Substitutions in a nanobody against a Cytophagales DUF2147 domain-containing protein

Target: MLLLICSLFTYSLSPPAPQDIVGTWVNSEQNAHIEIYRDGDTYAGKIVWLKEPTNDQGEPWRDRNNPDESLQGRTIMGMPVLTGLRYDDGEYVDGTLYSAKQGGYADCDAELKSPDELELSISYSWLFSTTRTWTRL

Starting nanobody: QVQLQESGGGLVQPGGSLRLSCAASGSLDDAIGVGWYRQVPGKERELVATINNKGIIVFADSARGRFTISRGNAKNTVYLQMNNLKPEDTAVYYCWSLRADLFPDQTWGQGTQVTVSS

The site on this DUF2147 protein combined strands and loops. The nanobody's CDR1 and CDR2 lay along the target's Tyr124 to Arg132 stretch, while CDR3 reached across to target Glu29, Ile34 and Lys101. Nanobody numbering is sequential. All structures were predicted, and every binding outcome was computed from them rather than measured. Each mutant was made from the best design so far, the baseline.

The p.Ile32His mutant was predicted to be a much weaker binder than the baseline. Ile32, in CDR1, had nestled against target Tyr124, Phe128 and Thr130. The histidine could not be placed reliably, but a polar ring probably suited that largely aromatic patch poorly.

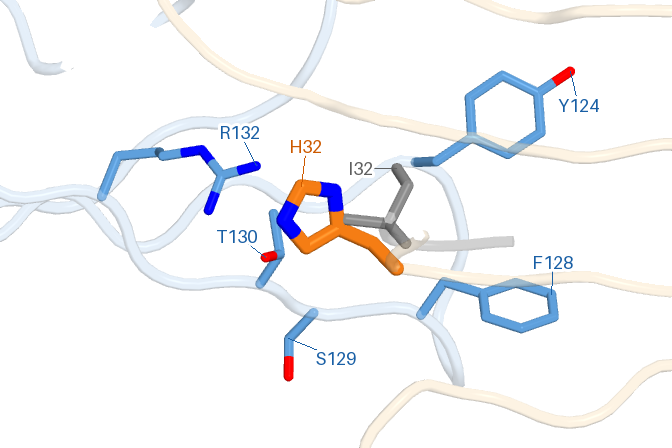
p.Ile32His near target Tyr124, Phe128 and Thr130, with the old side chain gray, the new one orange and target residues blue. In every panel, a dashed line is a polar contact in that particular model; only those that persist from model to model count as bonds in the text.

The p.Asn53Tyr mutant was predicted to bind far worse. Asn53, in CDR2, had hydrogen-bonded to the backbone of target Ser129. No dependable complex emerged, and perhaps tyrosine was too bulky so close to the target's main chain.

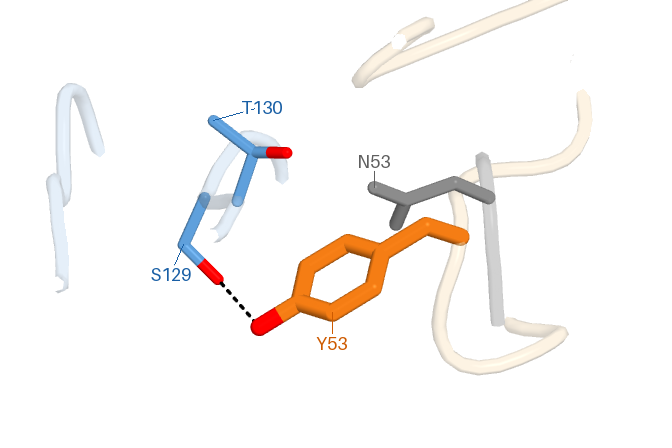
p.Asn53Tyr near target Ser129 and Thr130.

With p.Leu98Ala/p.Ala100Pro/p.Asp105Leu in CDR3, the predicted hold loosened. Leu98 had touched target Phe128, Ala100 had met target Tyr124 and made a backbone hydrogen bond to Arg132, and Asp105 had formed a salt bridge with target Lys101. The new arrangement was uncertain, and no single substitution could be blamed.

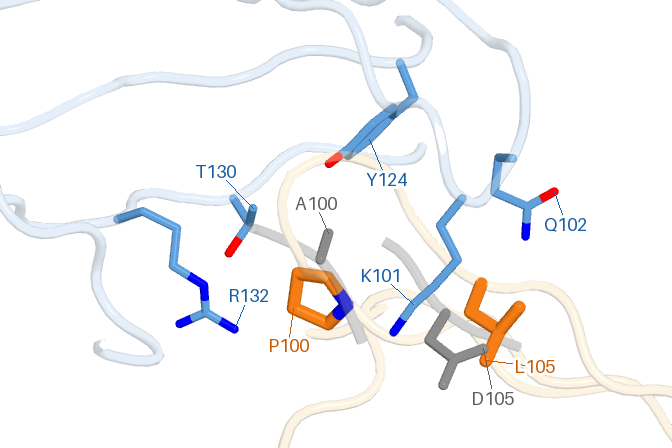
p.Ala100Pro/p.Asp105Leu near target Lys101, Tyr124 and Arg132.

Next came p.Gly33Arg/p.Asn53Ser/p.Leu98Trp, modelled as a much looser binder, with no trustworthy placement. Gly33 had grazed target Phe128 and Leu98 had rested on it, so larger side chains may have crowded that ring. Serine might also have missed Asn53's bond to target Ser129.

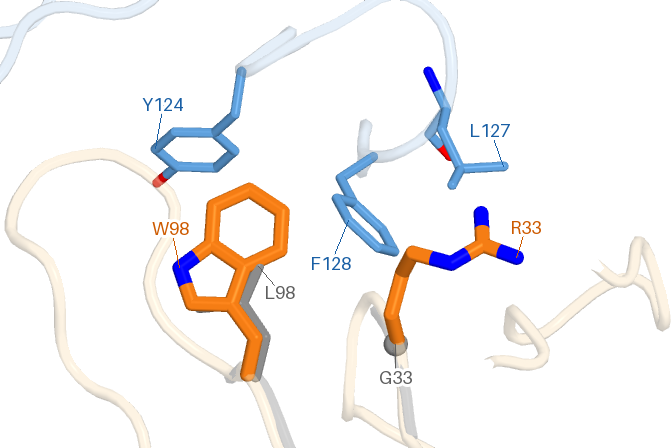
p.Leu98Trp/p.Gly33Arg in a superposition, near target Tyr124, Leu127 and Phe128.

The p.Ala100Ser mutant was a weaker predicted binder than the baseline. Serine only brushed target Tyr124 and Arg132, losing alanine's packing and backbone hydrogen bond, although nanobody Thr50 reached target Phe128. A hydroxyl apparently suited this spot less than a plain methyl group.

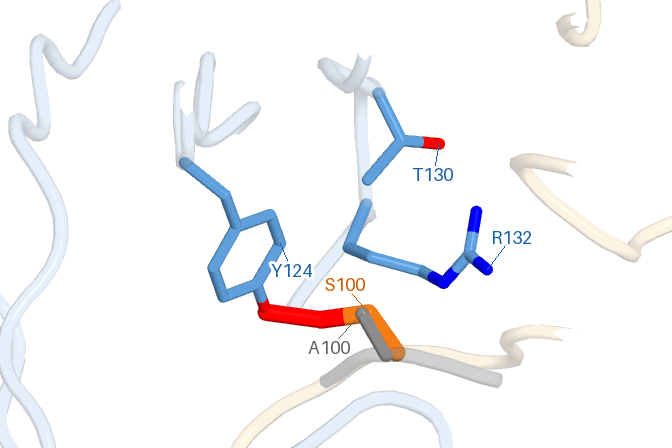
p.Ala100Ser near target Tyr124, Thr130 and Arg132.

The p.Pro104Arg mutant was predicted to bind better, and became the baseline. Proline had lain against target Ser99, Gln102 and Tyr124, with a backbone hydrogen bond to Gln102. Arginine instead sat near the like charge of target Lys101, which hardly explained the gain. Elsewhere, nanobody Thr50, Leu98 and Ala100 picked up target Phe128, Tyr124 and Ile122 respectively, while nanobody Asp101 lost some contacts. Removing the rigid proline may have let CDR3 resettle.

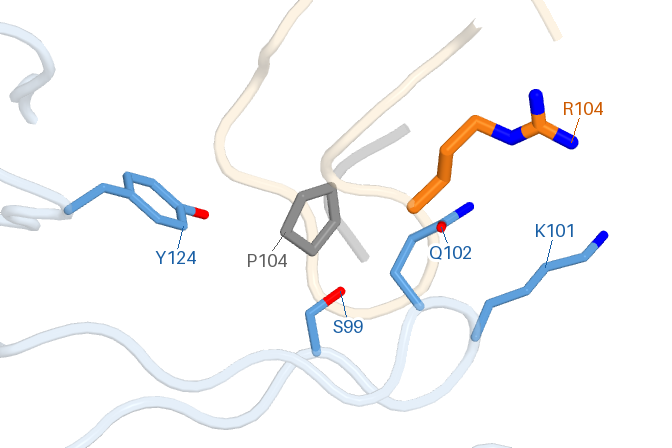
p.Pro104Arg near target Ser99, Lys101, Gln102 and Tyr124.

With p.Leu102Tyr, the computed hold became far looser. Leu102 had sat among target Asn27, Ile34, Val81, Leu97 and Trp134, its backbone bonded to target Ser99 and Ala100. Tyrosine gave no reliable complex, and was probably too large and polar for this mostly hydrophobic pocket.

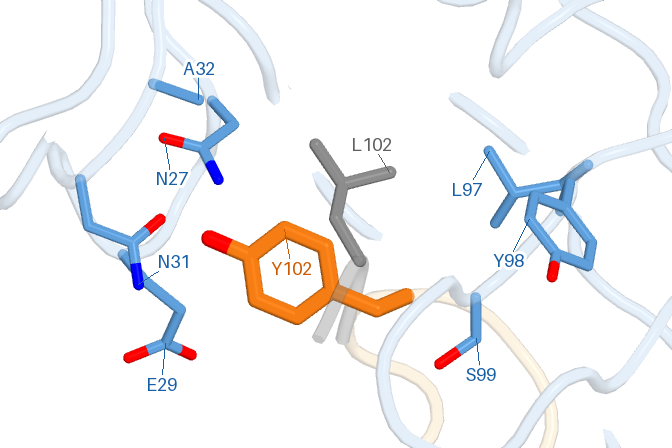
p.Leu102Tyr in a superposition, near target Asn27, Leu97 and Ser99.

The combination p.Asp101Lys/p.Leu102Phe/p.Phe103Met was predicted to be a much looser binder, and its position was unresolved. Asp101 had lain beside target Glu29, and Phe103 against target Asn31, Ala32, Ile47 and Leu50. Lysine might have complemented Glu29, but another ring at Leu102 may have overfilled the pocket. These effects could not be separated.

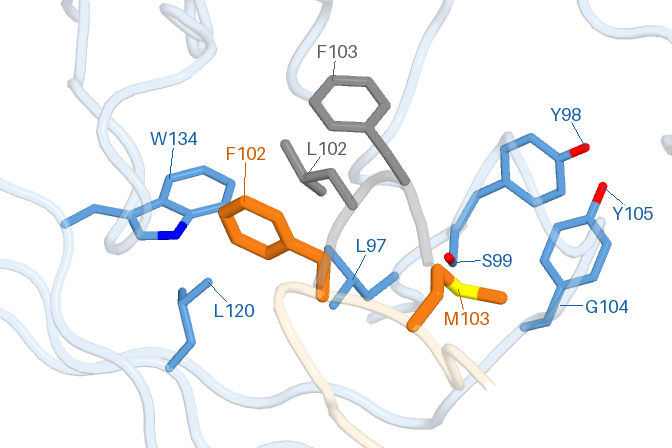
p.Leu102Phe/p.Phe103Met in a superposition, near target Leu97, Ser99 and Trp134.

The p.Gln106Glu mutant was essentially no different from the baseline in predicted binding, and was not kept. Glutamine's backbone had hydrogen-bonded to target Gln102, whereas glutamate only skimmed it. Nanobody Leu98 and Ala100 also shifted their contacts, with little net effect.

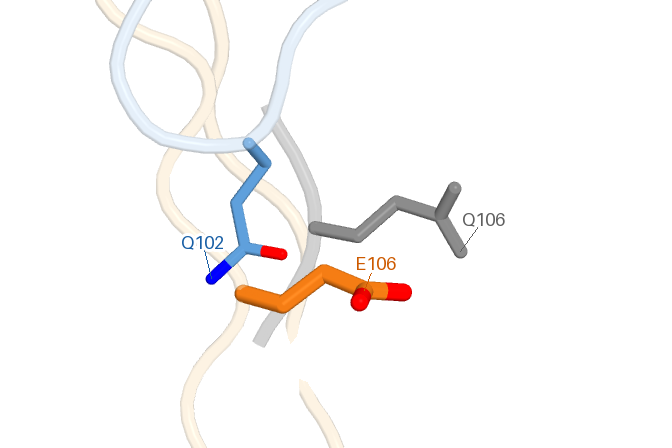
p.Gln106Glu near target Gln102.

The p.Asp105Val mutant was expected to bind better, and was carried forward. In this baseline, Asp105 had lain against target Ser99, Gln102 and Tyr124 without its original salt bridge. Valine merely grazed target Lys101, so the benefit may have come from shedding an unpaired charge or from adjustments elsewhere. Nanobody Lys54 and Asp101 gained hydrogen bonds to target Ser129 and Asn27 respectively, while the packing gained with Arg104 was lost.

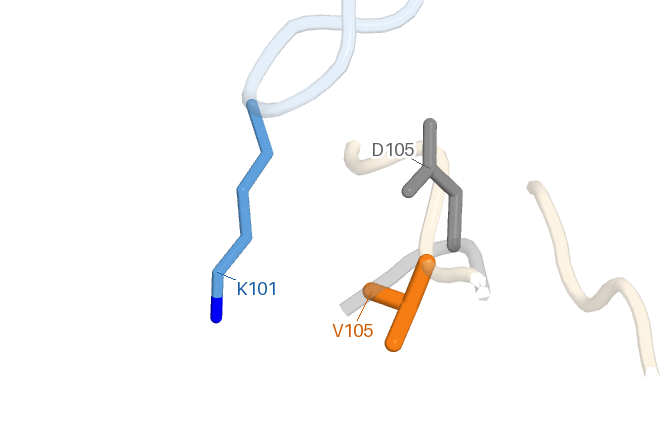
p.Asp105Val near target Lys101, with the binders superimposed.

With p.Asn53His, the modelled grip loosened. Histidine kept the bond to the backbone of target Ser129 and added contact with Thr130. However, nanobody Asn52 lost target Phe128, and Lys54 lost its bond to Ser129. As with tyrosine, a ring here seemed to disturb the fit of CDR2.

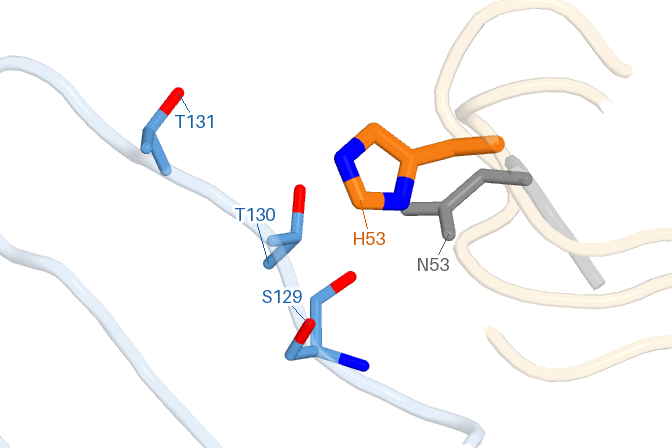
p.Asn53His near target Ser129, Thr130 and Thr131.

Then p.Leu98Tyr was evaluated, giving a looser predicted binder. Tyrosine retained leucine's contact with target Phe128 and added Tyr124. Yet nanobody Asp101 lost its hydrogen bonds to target Ser28 and Trp134 and its contact with Arg132. The local gain apparently cost more elsewhere in the loop.

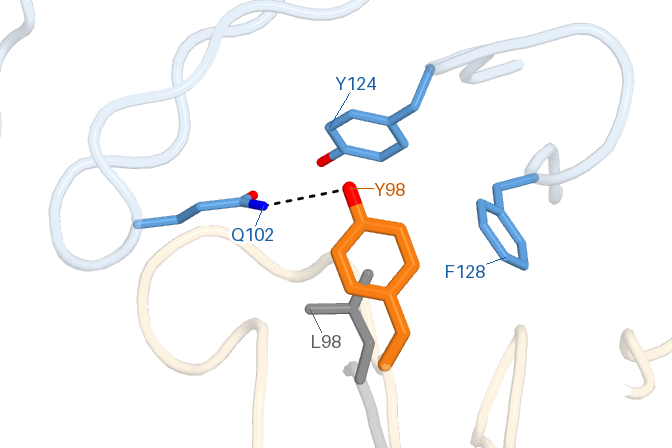
p.Leu98Tyr near target Gln102, Tyr124 and Phe128.

The p.Asp30Gly/p.Ile32Val/p.Arg99Pro mutant was computed to be a far weaker binder, without a credible docked structure. Asp30's backbone had bonded to target Arg132, and Arg99 had formed a salt bridge with target Glu29. Proline could not keep that bridge, and valine offered less bulk than Ile32 against target Tyr124 and Phe128. Either might have contributed.

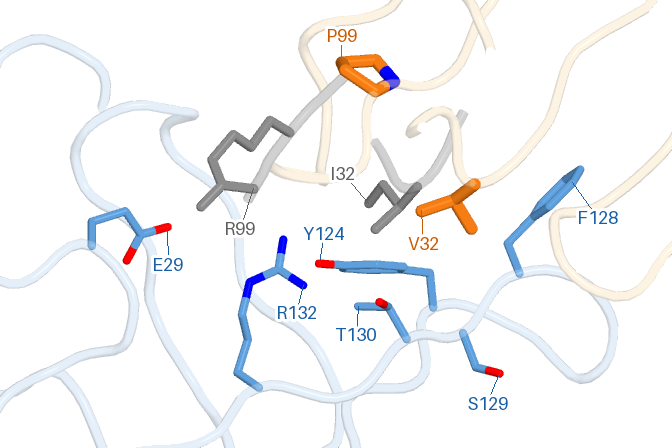
p.Ile32Val/p.Arg99Pro near target Glu29, Tyr124 and Phe128.

The p.Asp30Gly/p.Leu98Phe/p.Arg104Leu mutant was predicted to bind better, and replaced the baseline. Glycine preserved the backbone bond to target Arg132. Phenylalanine reached target Tyr124 as well as Phe128, as tyrosine had, but without a hydroxyl to accommodate. Arg104 had by now settled against target Ser99 and Gln102, bonding backbone to backbone with target Ala100 and Gln102. Leucine kept those bonds and lay against target Ser99, Gly104 and Tyr124. Nanobody Ile32 gained target Ser129, while Phe103 lost target Leu50. Better nonpolar packing around Tyr124 was a plausible cause, though no substitution could be credited alone.

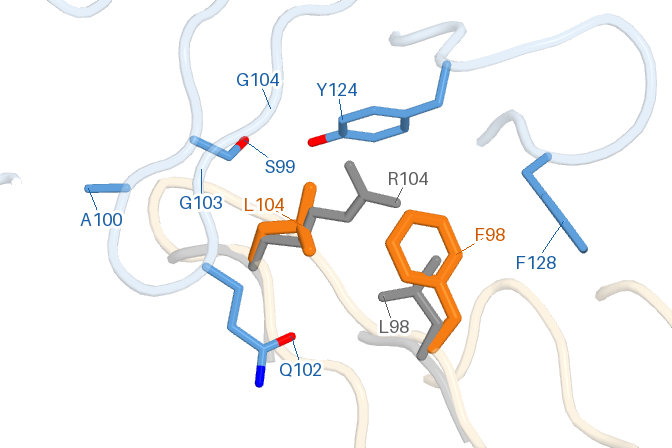
p.Arg104Leu/p.Leu98Phe near target Ser99, Gly104, Tyr124 and Phe128.

With p.Ile56Val/p.Trp96Ser/p.Leu104Ile, the predicted hold was much looser, and the complex could not be modelled with confidence. Ile56 had rested on target Leu127 and Trp96 on target Phe128, so both replacements removed nonpolar surface. Isoleucine, branching closer to the backbone than Leu104, might also have strained the bonds to target Ala100 and Gln102.

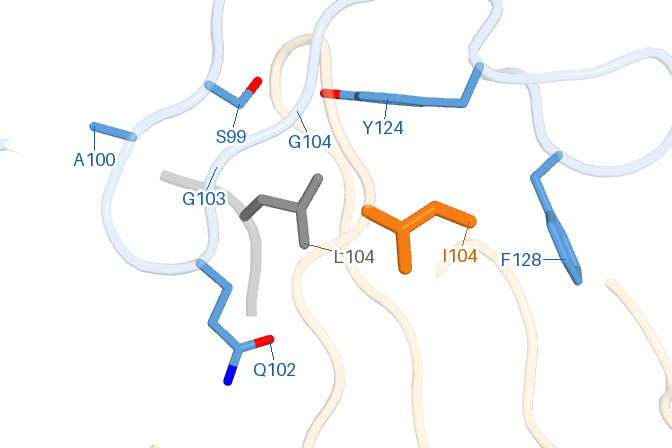
p.Leu104Ile in a superposition, near target Ala100, Gln102 and Tyr124.

When p.Gln106Glu was evaluated on this baseline, it gave a far looser predicted binder. Glutamate kept the backbone bond to target Gln102 and leaned against that residue, and nanobody Phe103 gained target Ile47 and Leu50. However, nanobody Asp101 lost its bonds to target Asn27 and Ser28, and Ile32 lost target Ser129. These shifts did not clearly explain so large a drop, but a previously neutral substitution had become costly in a new background.

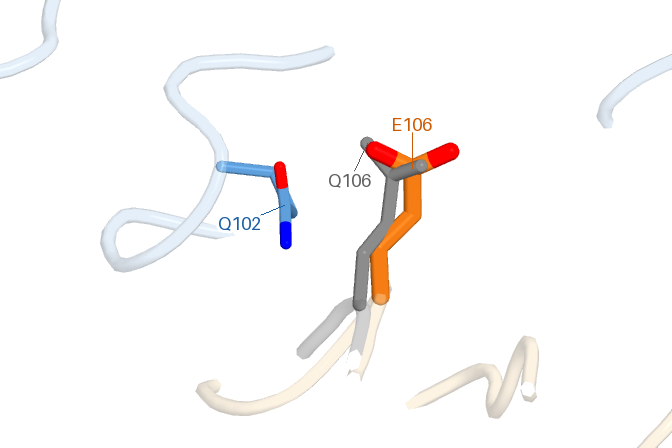
p.Gln106Glu near target Gln102.

The best design therefore carried p.Asp30Gly/p.Leu98Phe/p.Pro104Leu/p.Asp105Val. Its interface was confidently modelled, and its predicted binding was far better than at the start.

Final nanobody: QVQLQESGGGLVQPGGSLRLSCAASGSLDGAIGVGWYRQVPGKERELVATINNKGIIVFADSARGRFTISRGNAKNTVYLQMNNLKPEDTAVYYCWSFRADLFLVQTWGQGTQVTVSS

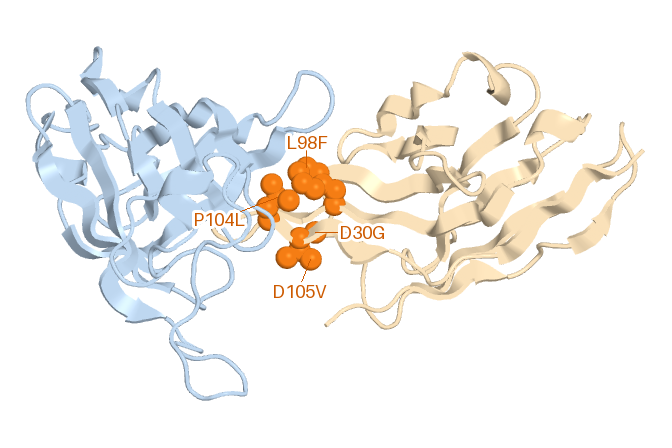
The whole final complex, with the target pale blue, the nanobody pale orange and side chains that differ from the start as orange spheres.

Overall, the predictions favored nonpolar cover for target Tyr124 and Phe128, supplied by nanobody Ile32, Trp96, Phe98, Ala100 and Leu104, with Ile56 and Val58 over target Leu127. They favored leucine at nanobody position 102, in the pocket of target Ile34, Val81 and Trp134, a non-proline residue at 104 with its backbone paired to the target's, and valine over aspartate at 105. On the polar side, they favored a compact Asn53 beside target Ser129, and designs that preserved nanobody Asp101's hydrogen bonds to target Asn27, Ser28 and Trp134.

They argued against rings at nanobody positions 53 and 102, histidine at 32, hydroxyls at 98 and 100, and glutamate at 106 in the final background. Added contacts did not guarantee better predicted binding when neighboring residues lost theirs.